Mutations in a nanobody designed against small nuclear ribonucleoprotein Sm D2

Target, Sm D2: MNRGEEDKDGERTEEEEFSTGPLSVLTMSVRNNTQVLINCRNNRKLLGRVKAFDRHCNMVLENVKEMWTEVPKTGRGKKRAKPVNKDRFISKMFLRGDSVIIVLRNPK

Starting nanobody (VHH): QLQLVESGGGLVQAGGSMRLSCAASGTISDYEMGWHRQAPGKQRELVAKIIVFWPSYDDSVKGRFTISRDNTKNTVYLQMNSLKVEDTAVYYCAAEKTDNPDALYWGQGTQVTVSS

Here is the predicted structure of the unmutated complex.
Amino acid sequence: MNRGEEDKDGERTEEEEFSTGPLSVLTMSVRNNTQVLINCRNNRKLLGRVKAFDRHCNMVLENVKEMWTEVPKTGRGKKRAKPVNKDRFISKMFLRGDSVIIVLRNPK
Amino acid sequence: QLQLVESGGGLVQAGGSMRLSCAASGTISDYEMGWHRQAPGKQRELVAKIIVFWPSYDDSVKGRFTISRDNTKNTVYLQMNSLKVEDTAVYYCAAEKTDNPDALYWGQGTQVTVSS
């Protein structure tokens, strides 16, 4: 009965896309409680577990290692400072989907 | 229980190079791996760590030391170049779960002595 309705949009199509489409990468993290590595627009990398997401790639992440590079201020001279890798732990965060560039599954 | 065994330490002249190895008793792919050192009369300090393939270093060794890992061999390395007398210390391998920072394991340590 529900399959023949005209007002059939969204939910079944969305669930099929989450299971078989490109967002299945995120679905697998939720289902298997596995880590993903996310490259973000602000040159930040996030290693964490996806607890929830939507069709826009907005995500709730848990147990996140945020990683980034800083270039220390140069005080004097022409010698350029070398980049320094930084990281911090974030127990839970919300990530806007439009900040996501690449998602790597099982970054071992 | 993850067990860690360091090797490769010893005596080296200032300006020389040395490579430390840390063999783990099990899979290290889920661990943040690191090297710490403790000189006589000083507190143990972090020297280098690596999260997946993201290394970071204490300022005192940056540009001279390189941490790397081989997950297929369950081994972590510390390549130490341009060694200085102040690098003399016992070096410890450490493993911390990336999703549980309270789970931390240590090796027994290996002595590195840099002579002038």

The site lay mostly on the target's β-strands and mixed nonpolar side chains (Leu47, Met67, Trp68, Phe89) with charged and polar ones (Lys45, Arg49, Lys65, Asn85, Asp87). The nanobody approached it mainly through its CDR2 and CDR3 loops. Residues are numbered sequentially along each chain, without an antibody numbering scheme. All structures and binding outcomes were computed, and none was measured. Each round mutated the best design so far, the incumbent, and mutations were carried forward only when the variant outranked it.

Round 1 tested K49R in CDR2, where Lys49 formed a salt bridge with target Asp87. When the mutation was modeled, the complex was destabilized. Arg49 kept the bridge but lay near target Lys65, while binder Trp54 gained target Thr69 and binder Ser56 lost target Asn85. The bulkier guanidinium group may have fitted this spot less well than lysine's amine.

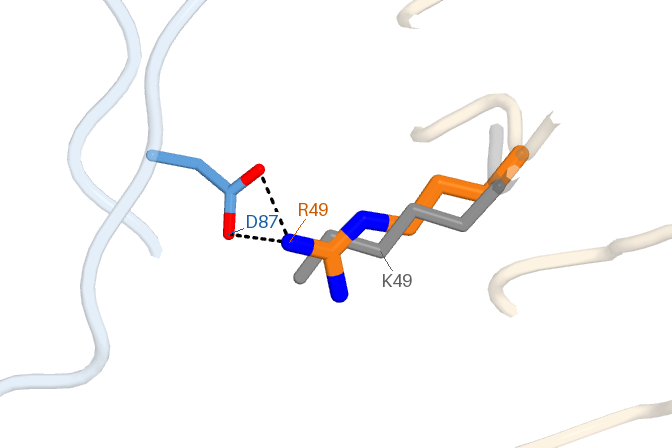
K49R beside target Asp87, with the old side chain in gray, the new one in orange and target residues in blue. The close-ups each come from a single predicted structure, whose polar contacts are dashed; a bond that most other predictions lack is treated as absent in the text.

Round 2 tested T98M in CDR3, where Thr98 hydrogen-bonded to target Gln35. Benchmarked against the incumbent, the variant ranked about equally for predicted binding and was not kept. Met98 rested against target Leu47 instead, and binder Pro101 lost target Phe89. The new nonpolar contact may have roughly offset the losses.

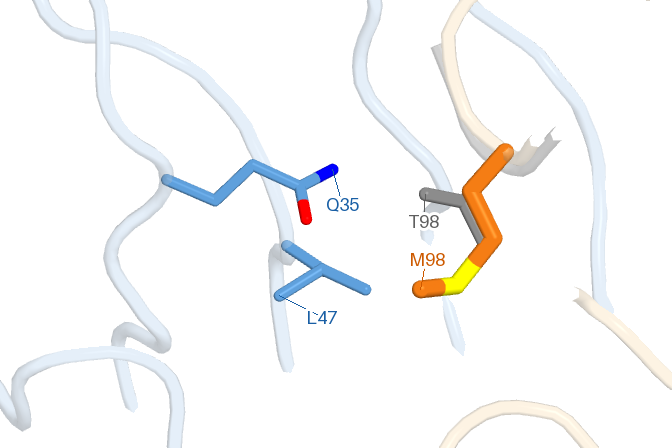
T98M with target Gln35 and Leu47.

Round 3 introduced E96Q at a CDR3 position that had no persistent contact with the target. The mutation raised predicted affinity, and the variant became the incumbent. Gln96 made no lasting contact either, so direct interactions did not explain the gain, although removing a negative charge may have helped indirectly.

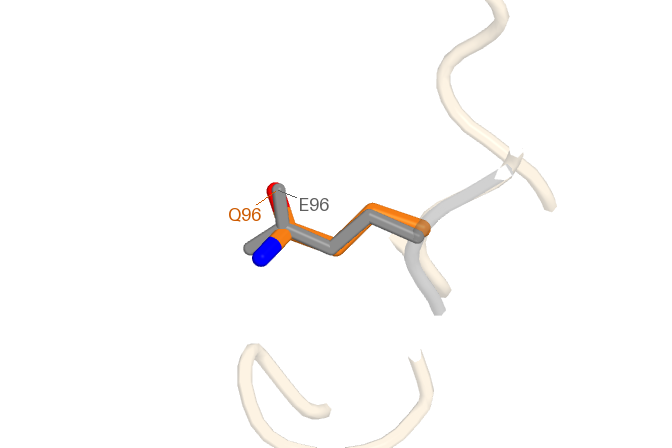
E96Q, with no target residue near enough to draw.

Round 4 applied K49R to the E96Q design, in which Lys49 paired with target Asp87 and lay close to target Lys65. The computed result was a regression from the incumbent. Arginine kept both the attraction and the like-charge neighbor, and binder Ser56 again lost target Asn85, suggesting that the larger group disturbed the seating of CDR2.

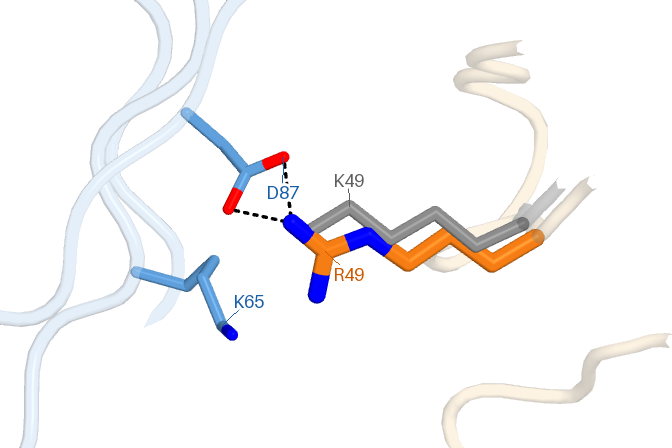
K49R with target Lys65 and Asp87.

Round 5 tested W54Y in CDR2, where Trp54 lay against target Lys45, Met67, Trp68 and Asn85. The prediction was that this greatly weakened binding. The variant could not be placed reliably on the target. Tyrosine is also aromatic, but its single ring probably could not span the surface covered by the indole.

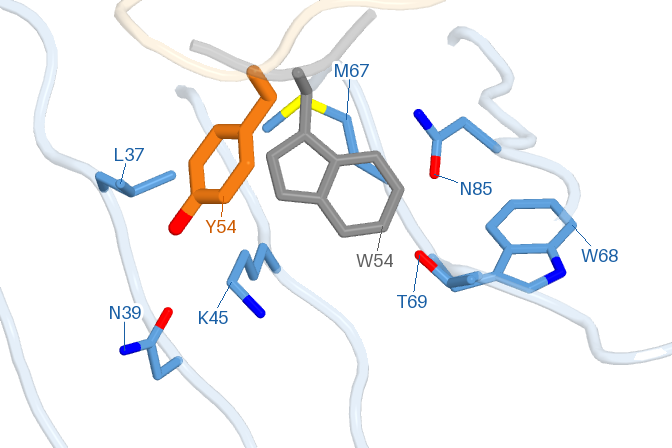
W54Y among target residues including Lys45, Met67, Trp68 and Asn85.

Round 6 introduced P101W in CDR3, where Pro101 rested on target Phe89. Once modeled, the complex was strongly destabilized. Trp101 only grazed Phe89, binder Asp99 lost its packing and salt bridge with target Arg49, and binder Ser56 lost target Asn85. Replacing a compact, rigid residue with a bulky one probably reshaped the loop.

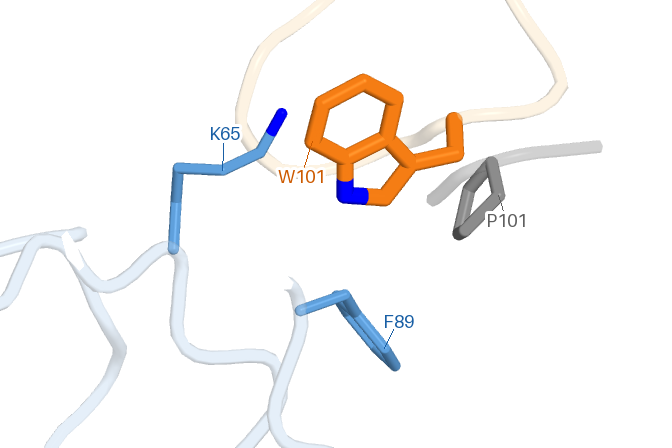
P101W with target Lys65 and Phe89.

Round 7 combined S29K in CDR1 with T98G in CDR3. Ser29 had brushed target Lys108, while Thr98 hydrogen-bonded to target Gln35 and touched Leu47. Against the incumbent, the variant ranked far lower for predicted binding, and no dependable binding mode emerged. Lysine may have repelled Lys108, and glycine may have loosened CDR3, but the effects were not separated.

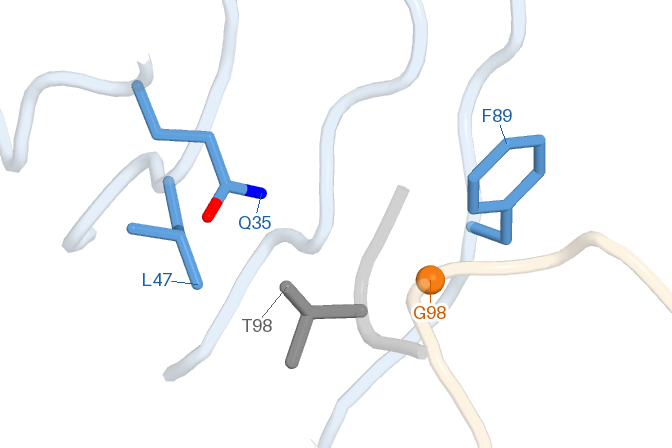
T98G overlaid on the earlier design's pose, with target Gln35, Leu47 and Phe89.

Round 8 paired W54Y with D99L. Trp54 had covered the patch around target Met67 and Trp68, and Asp99 in CDR3 had formed a salt bridge with target Arg49. Together the mutations sharply lowered predicted affinity and left the binder's placement uncertain. Leucine cannot form that bridge, but W54Y alone had already been very costly, so the contribution of D99L was unknown.

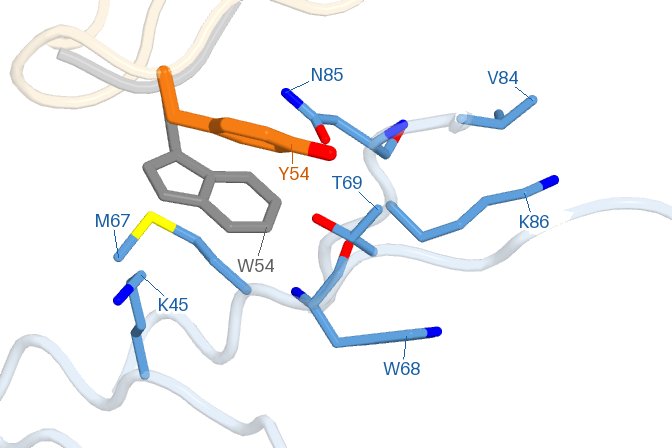
W54Y overlaid on the earlier design's pose, with target residues including Lys45, Met67, Trp68 and Asn85.

Round 9 tested P55I in CDR2, where the backbone of Pro55 hydrogen-bonded to target Asn85. The computed result was an improvement, and P55I joined E96Q in the incumbent. Ile55 kept that bond, while binder Phe53 gained contact with target Lys45 and binder Trp54 gained a hydrogen bond to the backbone of target Lys86. Lifting proline's backbone constraint probably let its neighbors settle more closely.

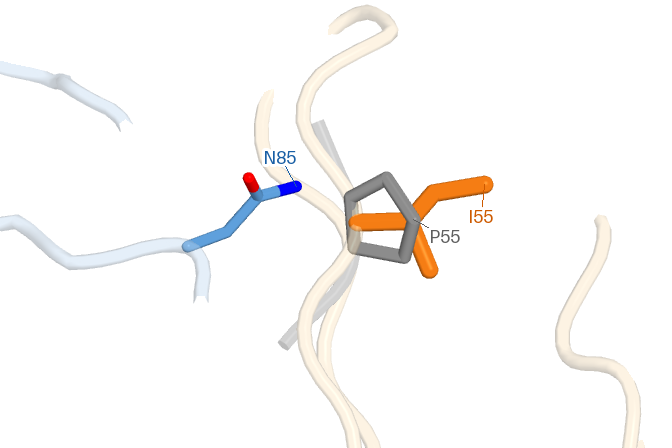
P55I with target Asn85.

Round 10 made K49R in this new background, where Lys49 still paired with target Asp87. Binding was predicted to be much weaker. The salt bridge survived, but binder Trp54 lost its contact with target Thr69. Arginine may again have unsettled CDR2, though this small change in contacts hardly explained the size of the drop.

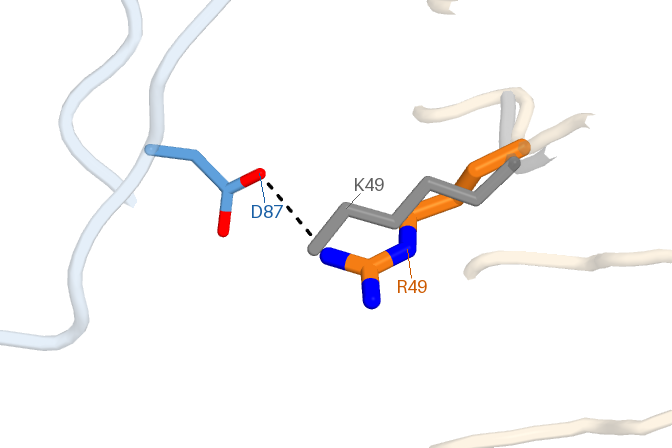
K49R with target Asp87.

Round 11 tested W54N. Trp54 now touched target Lys45, Met67, Trp68, Thr69 and Asn85 and hydrogen-bonded to the Lys86 backbone. With asparagine modeled in its place, the complex was destabilized. Asn54 reached only Met67 and Asn85, and binder Phe53 lost target Lys45. The small amide apparently could not replace the indole's broad coverage.

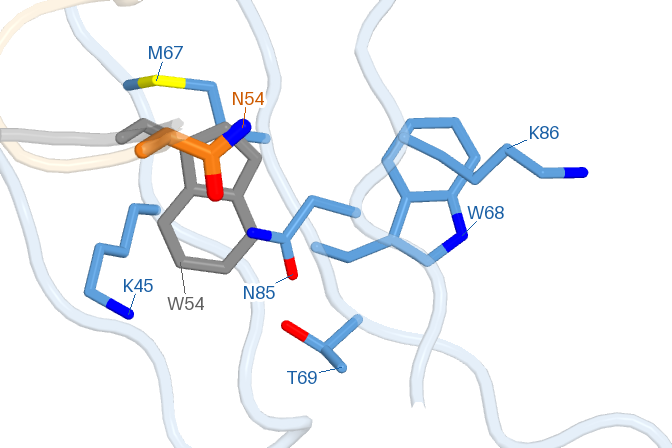
W54N with target Lys45, Met67, Trp68, Thr69, Asn85 and Lys86.

Round 12 introduced K97D, reversing a CDR3 charge that had no regular partner on the target. Compared with the incumbent, the variant ranked lower for predicted binding. Asp97 had no partner either. Binder Asp30 gained a salt bridge with target Lys108, while binder Thr98 lost target Leu47, so a shift in CDR3 may have outweighed the new ion pair.

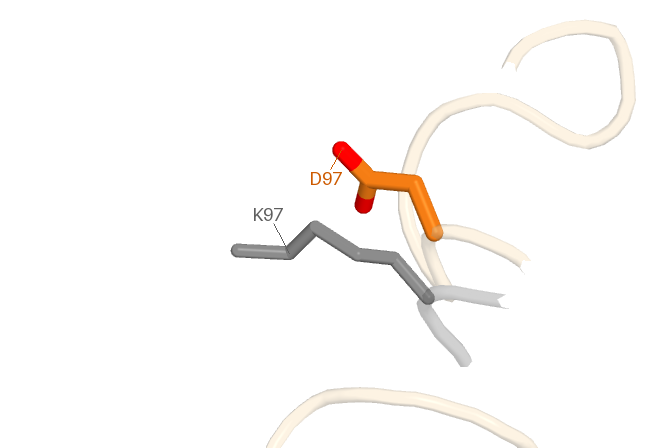
K97D, with no target residue within drawing distance.

Round 13 tested E32R in CDR1, where Glu32 formed a salt bridge with target Lys65 but also lay near the negative target Asp87. The reversal greatly lowered predicted affinity. Arg32 paired with Asp87 and sat near Lys65, exchanging one repulsion for another. Binder Gln96 gained a hydrogen bond to Lys65, but binder Trp54 lost its bond to target Lys86. The long cation may have crowded this cluster of charges.

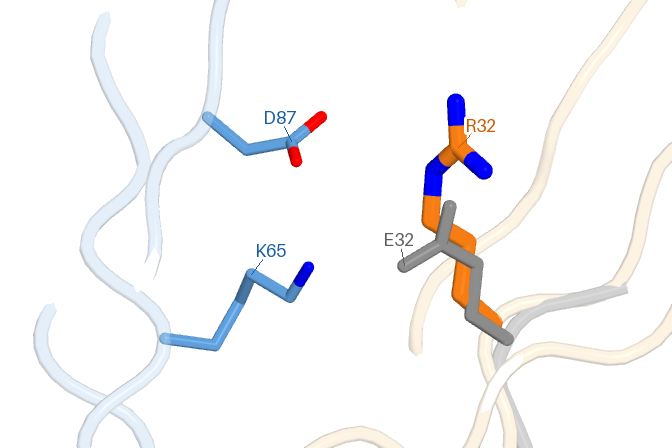
E32R with target Lys65 and Asp87.

Round 14 combined S56Y in CDR2 with P101F in CDR3. Ser56 had made only glancing contact with target Asn85, and Pro101 had rested on target Phe89. The computed result was a large regression, with no trustworthy placement of the binder. As in round 6, an aromatic residue at position 101 may have distorted CDR3, although S56Y could also have contributed.

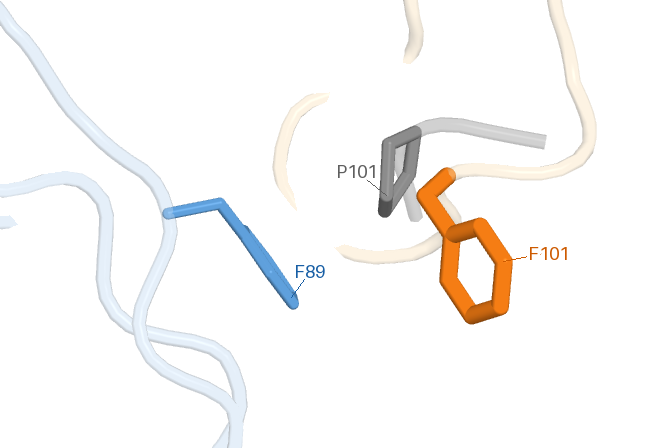
P101F overlaid on the earlier design's pose, with target Phe89.

Round 15 paired K49R with N100L in CDR3. Lys49 had bridged to target Asp87, and Asn100 had lightly touched target Phe89. The pair was expected to weaken binding greatly. Arg49 kept the bridge, Leu100 found no stable contact, and binder Glu32 was no longer near Asp87. These contacts did not explain the loss, but K49R alone had caused a large drop in this background.

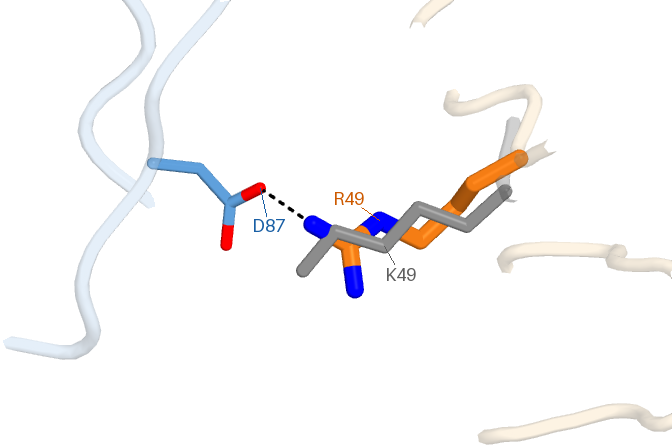
K49R beside target Asp87.

Round 16 combined W54L with D99R. Trp54 had spanned the patch around target Met67 and Trp68, and Asp99 had paired with target Arg49. When both were modeled, the complex was severely destabilized and its geometry became uncertain. Leucine lacks the indole's area and hydrogen-bond donor, and Arg99 would face a like charge, so either or both could have been responsible.

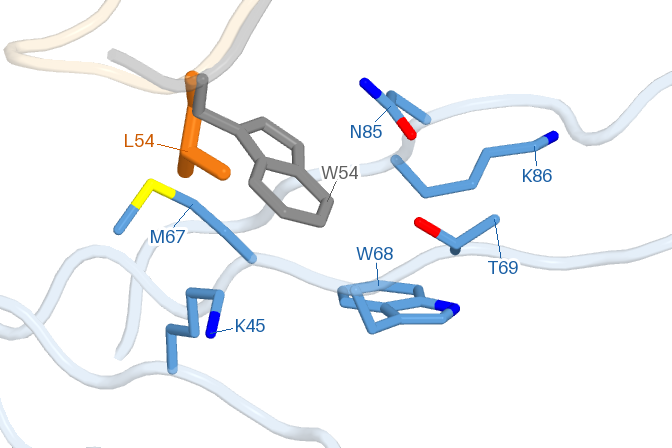
W54L overlaid on the earlier design's pose, with target residues including Met67, Trp68 and Lys86.

Round 17 combined E32A in CDR1 with F53D in CDR2. Glu32 had been attracted to target Lys65 and repelled by Asp87, while Phe53 lay against target Leu37 and Lys45. Benchmarked against the incumbent, the variant ranked higher for predicted binding, and both mutations were kept. Neither new residue held a contact with the target, so the reason was unclear. Alanine may have relieved the repulsion, and aspartate may have suited the nearby positive charge of Lys45, but neither was tested alone.

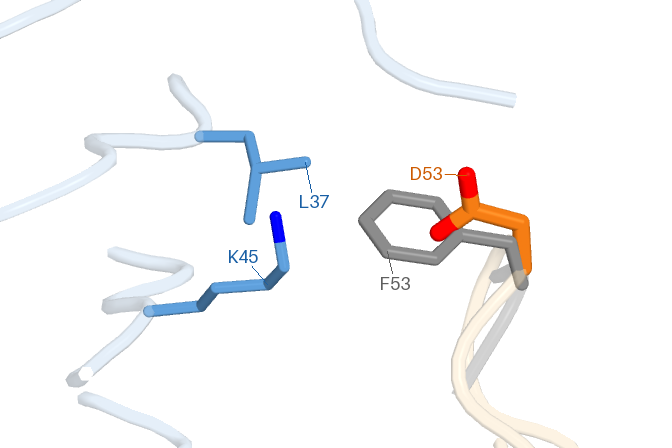
F53D with target Leu37 and Lys45.

Round 18 paired D30I in CDR1 with I51L in CDR2. Asp30 had no consistent partner, whereas Ile51 nestled against target Lys65, Met67 and Asp87. The mutations steeply lowered predicted affinity, and no reliable pose was found. The site may have needed isoleucine's β-branched shape, although an effect of D30I could not be excluded.

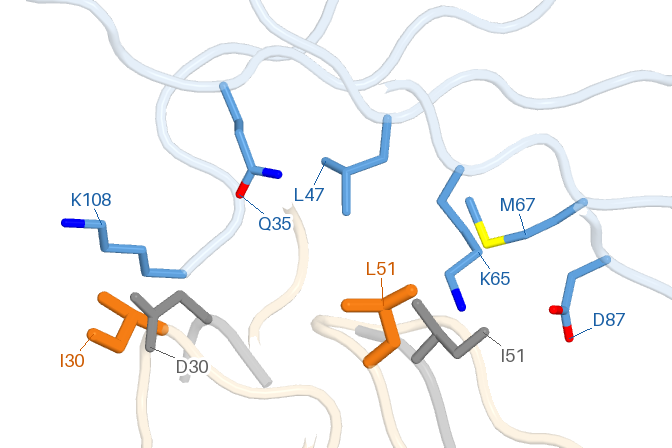
I51L and D30I with target Gln35, Leu47, Lys65, Met67, Asp87 and Lys108.

Round 19 applied W54Y to the incumbent from round 17, in which Trp54 retained its broad packing and its bond to the target Lys86 backbone. The computed result was a large regression. As in round 5, the binder could not be positioned with confidence, again suggesting that an aromatic ring alone was insufficient here.

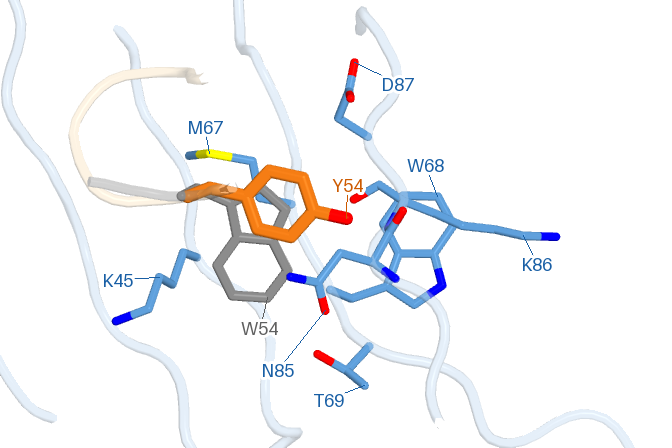
W54Y overlaid on the earlier design's pose, with target residues including Lys45, Met67, Trp68 and Lys86.

The best design overall came from round 17 and carried E32A, F53D, P55I and E96Q. It ranked far above the starting nanobody for predicted binding, and its interface was modeled with confidence.

Final nanobody: QLQLVESGGGLVQAGGSMRLSCAASGTISDYAMGWHRQAPGKQRELVAKIIVDWISYDDSVKGRFTISRDNTKNTVYLQMNSLKVEDTAVYYCAAQKTDNPDALYWGQGTQVTVSS

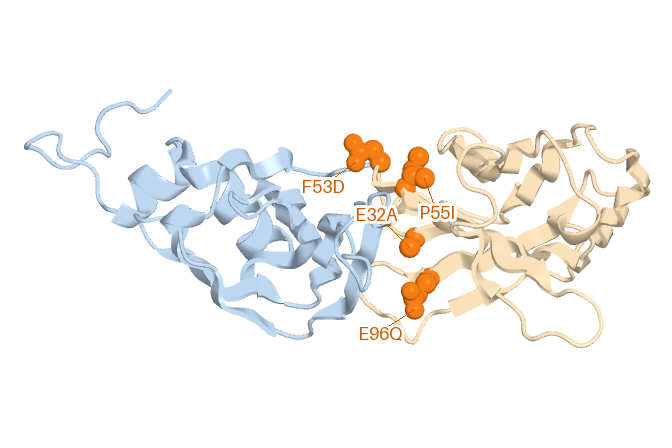
The whole final complex, with the target in pale blue, the binder in pale orange and the side chains that differ from the start as orange spheres.

The predictions favored an interface centered on CDR2. Position 54 called for tryptophan, which covered target Lys45, Met67, Trp68, Thr69 and Asn85 and bonded to the Lys86 backbone. Lysine was preferred to arginine at position 49, opposite target Asp87, and binder Ile51 supplied nonpolar packing against target Lys65, Met67 and Asp87. Isoleucine outperformed proline at position 55 while keeping the backbone bond to target Asn85. In CDR3, the favored design kept Thr98 against target Gln35 and Leu47, an acidic Asp99 against target Arg49, and a compact Pro101 against target Phe89. Binder Ser29, Val52, Ser56 and framework Lys62 completed the interface.

The predicted gains came from changes around these contacts: a neutral residue at position 96, the replacement of proline at 55, and alanine at 32 together with aspartate at 53. The predictions disfavored smaller residues at 54, arginine at 49 or 32, aspartate at 97 and tryptophan at 101. Other substitutions, including leucine at 51, glycine at 98 and loss of the acid at 99, were disfavored only as parts of double mutants, so the case for avoiding each was less certain.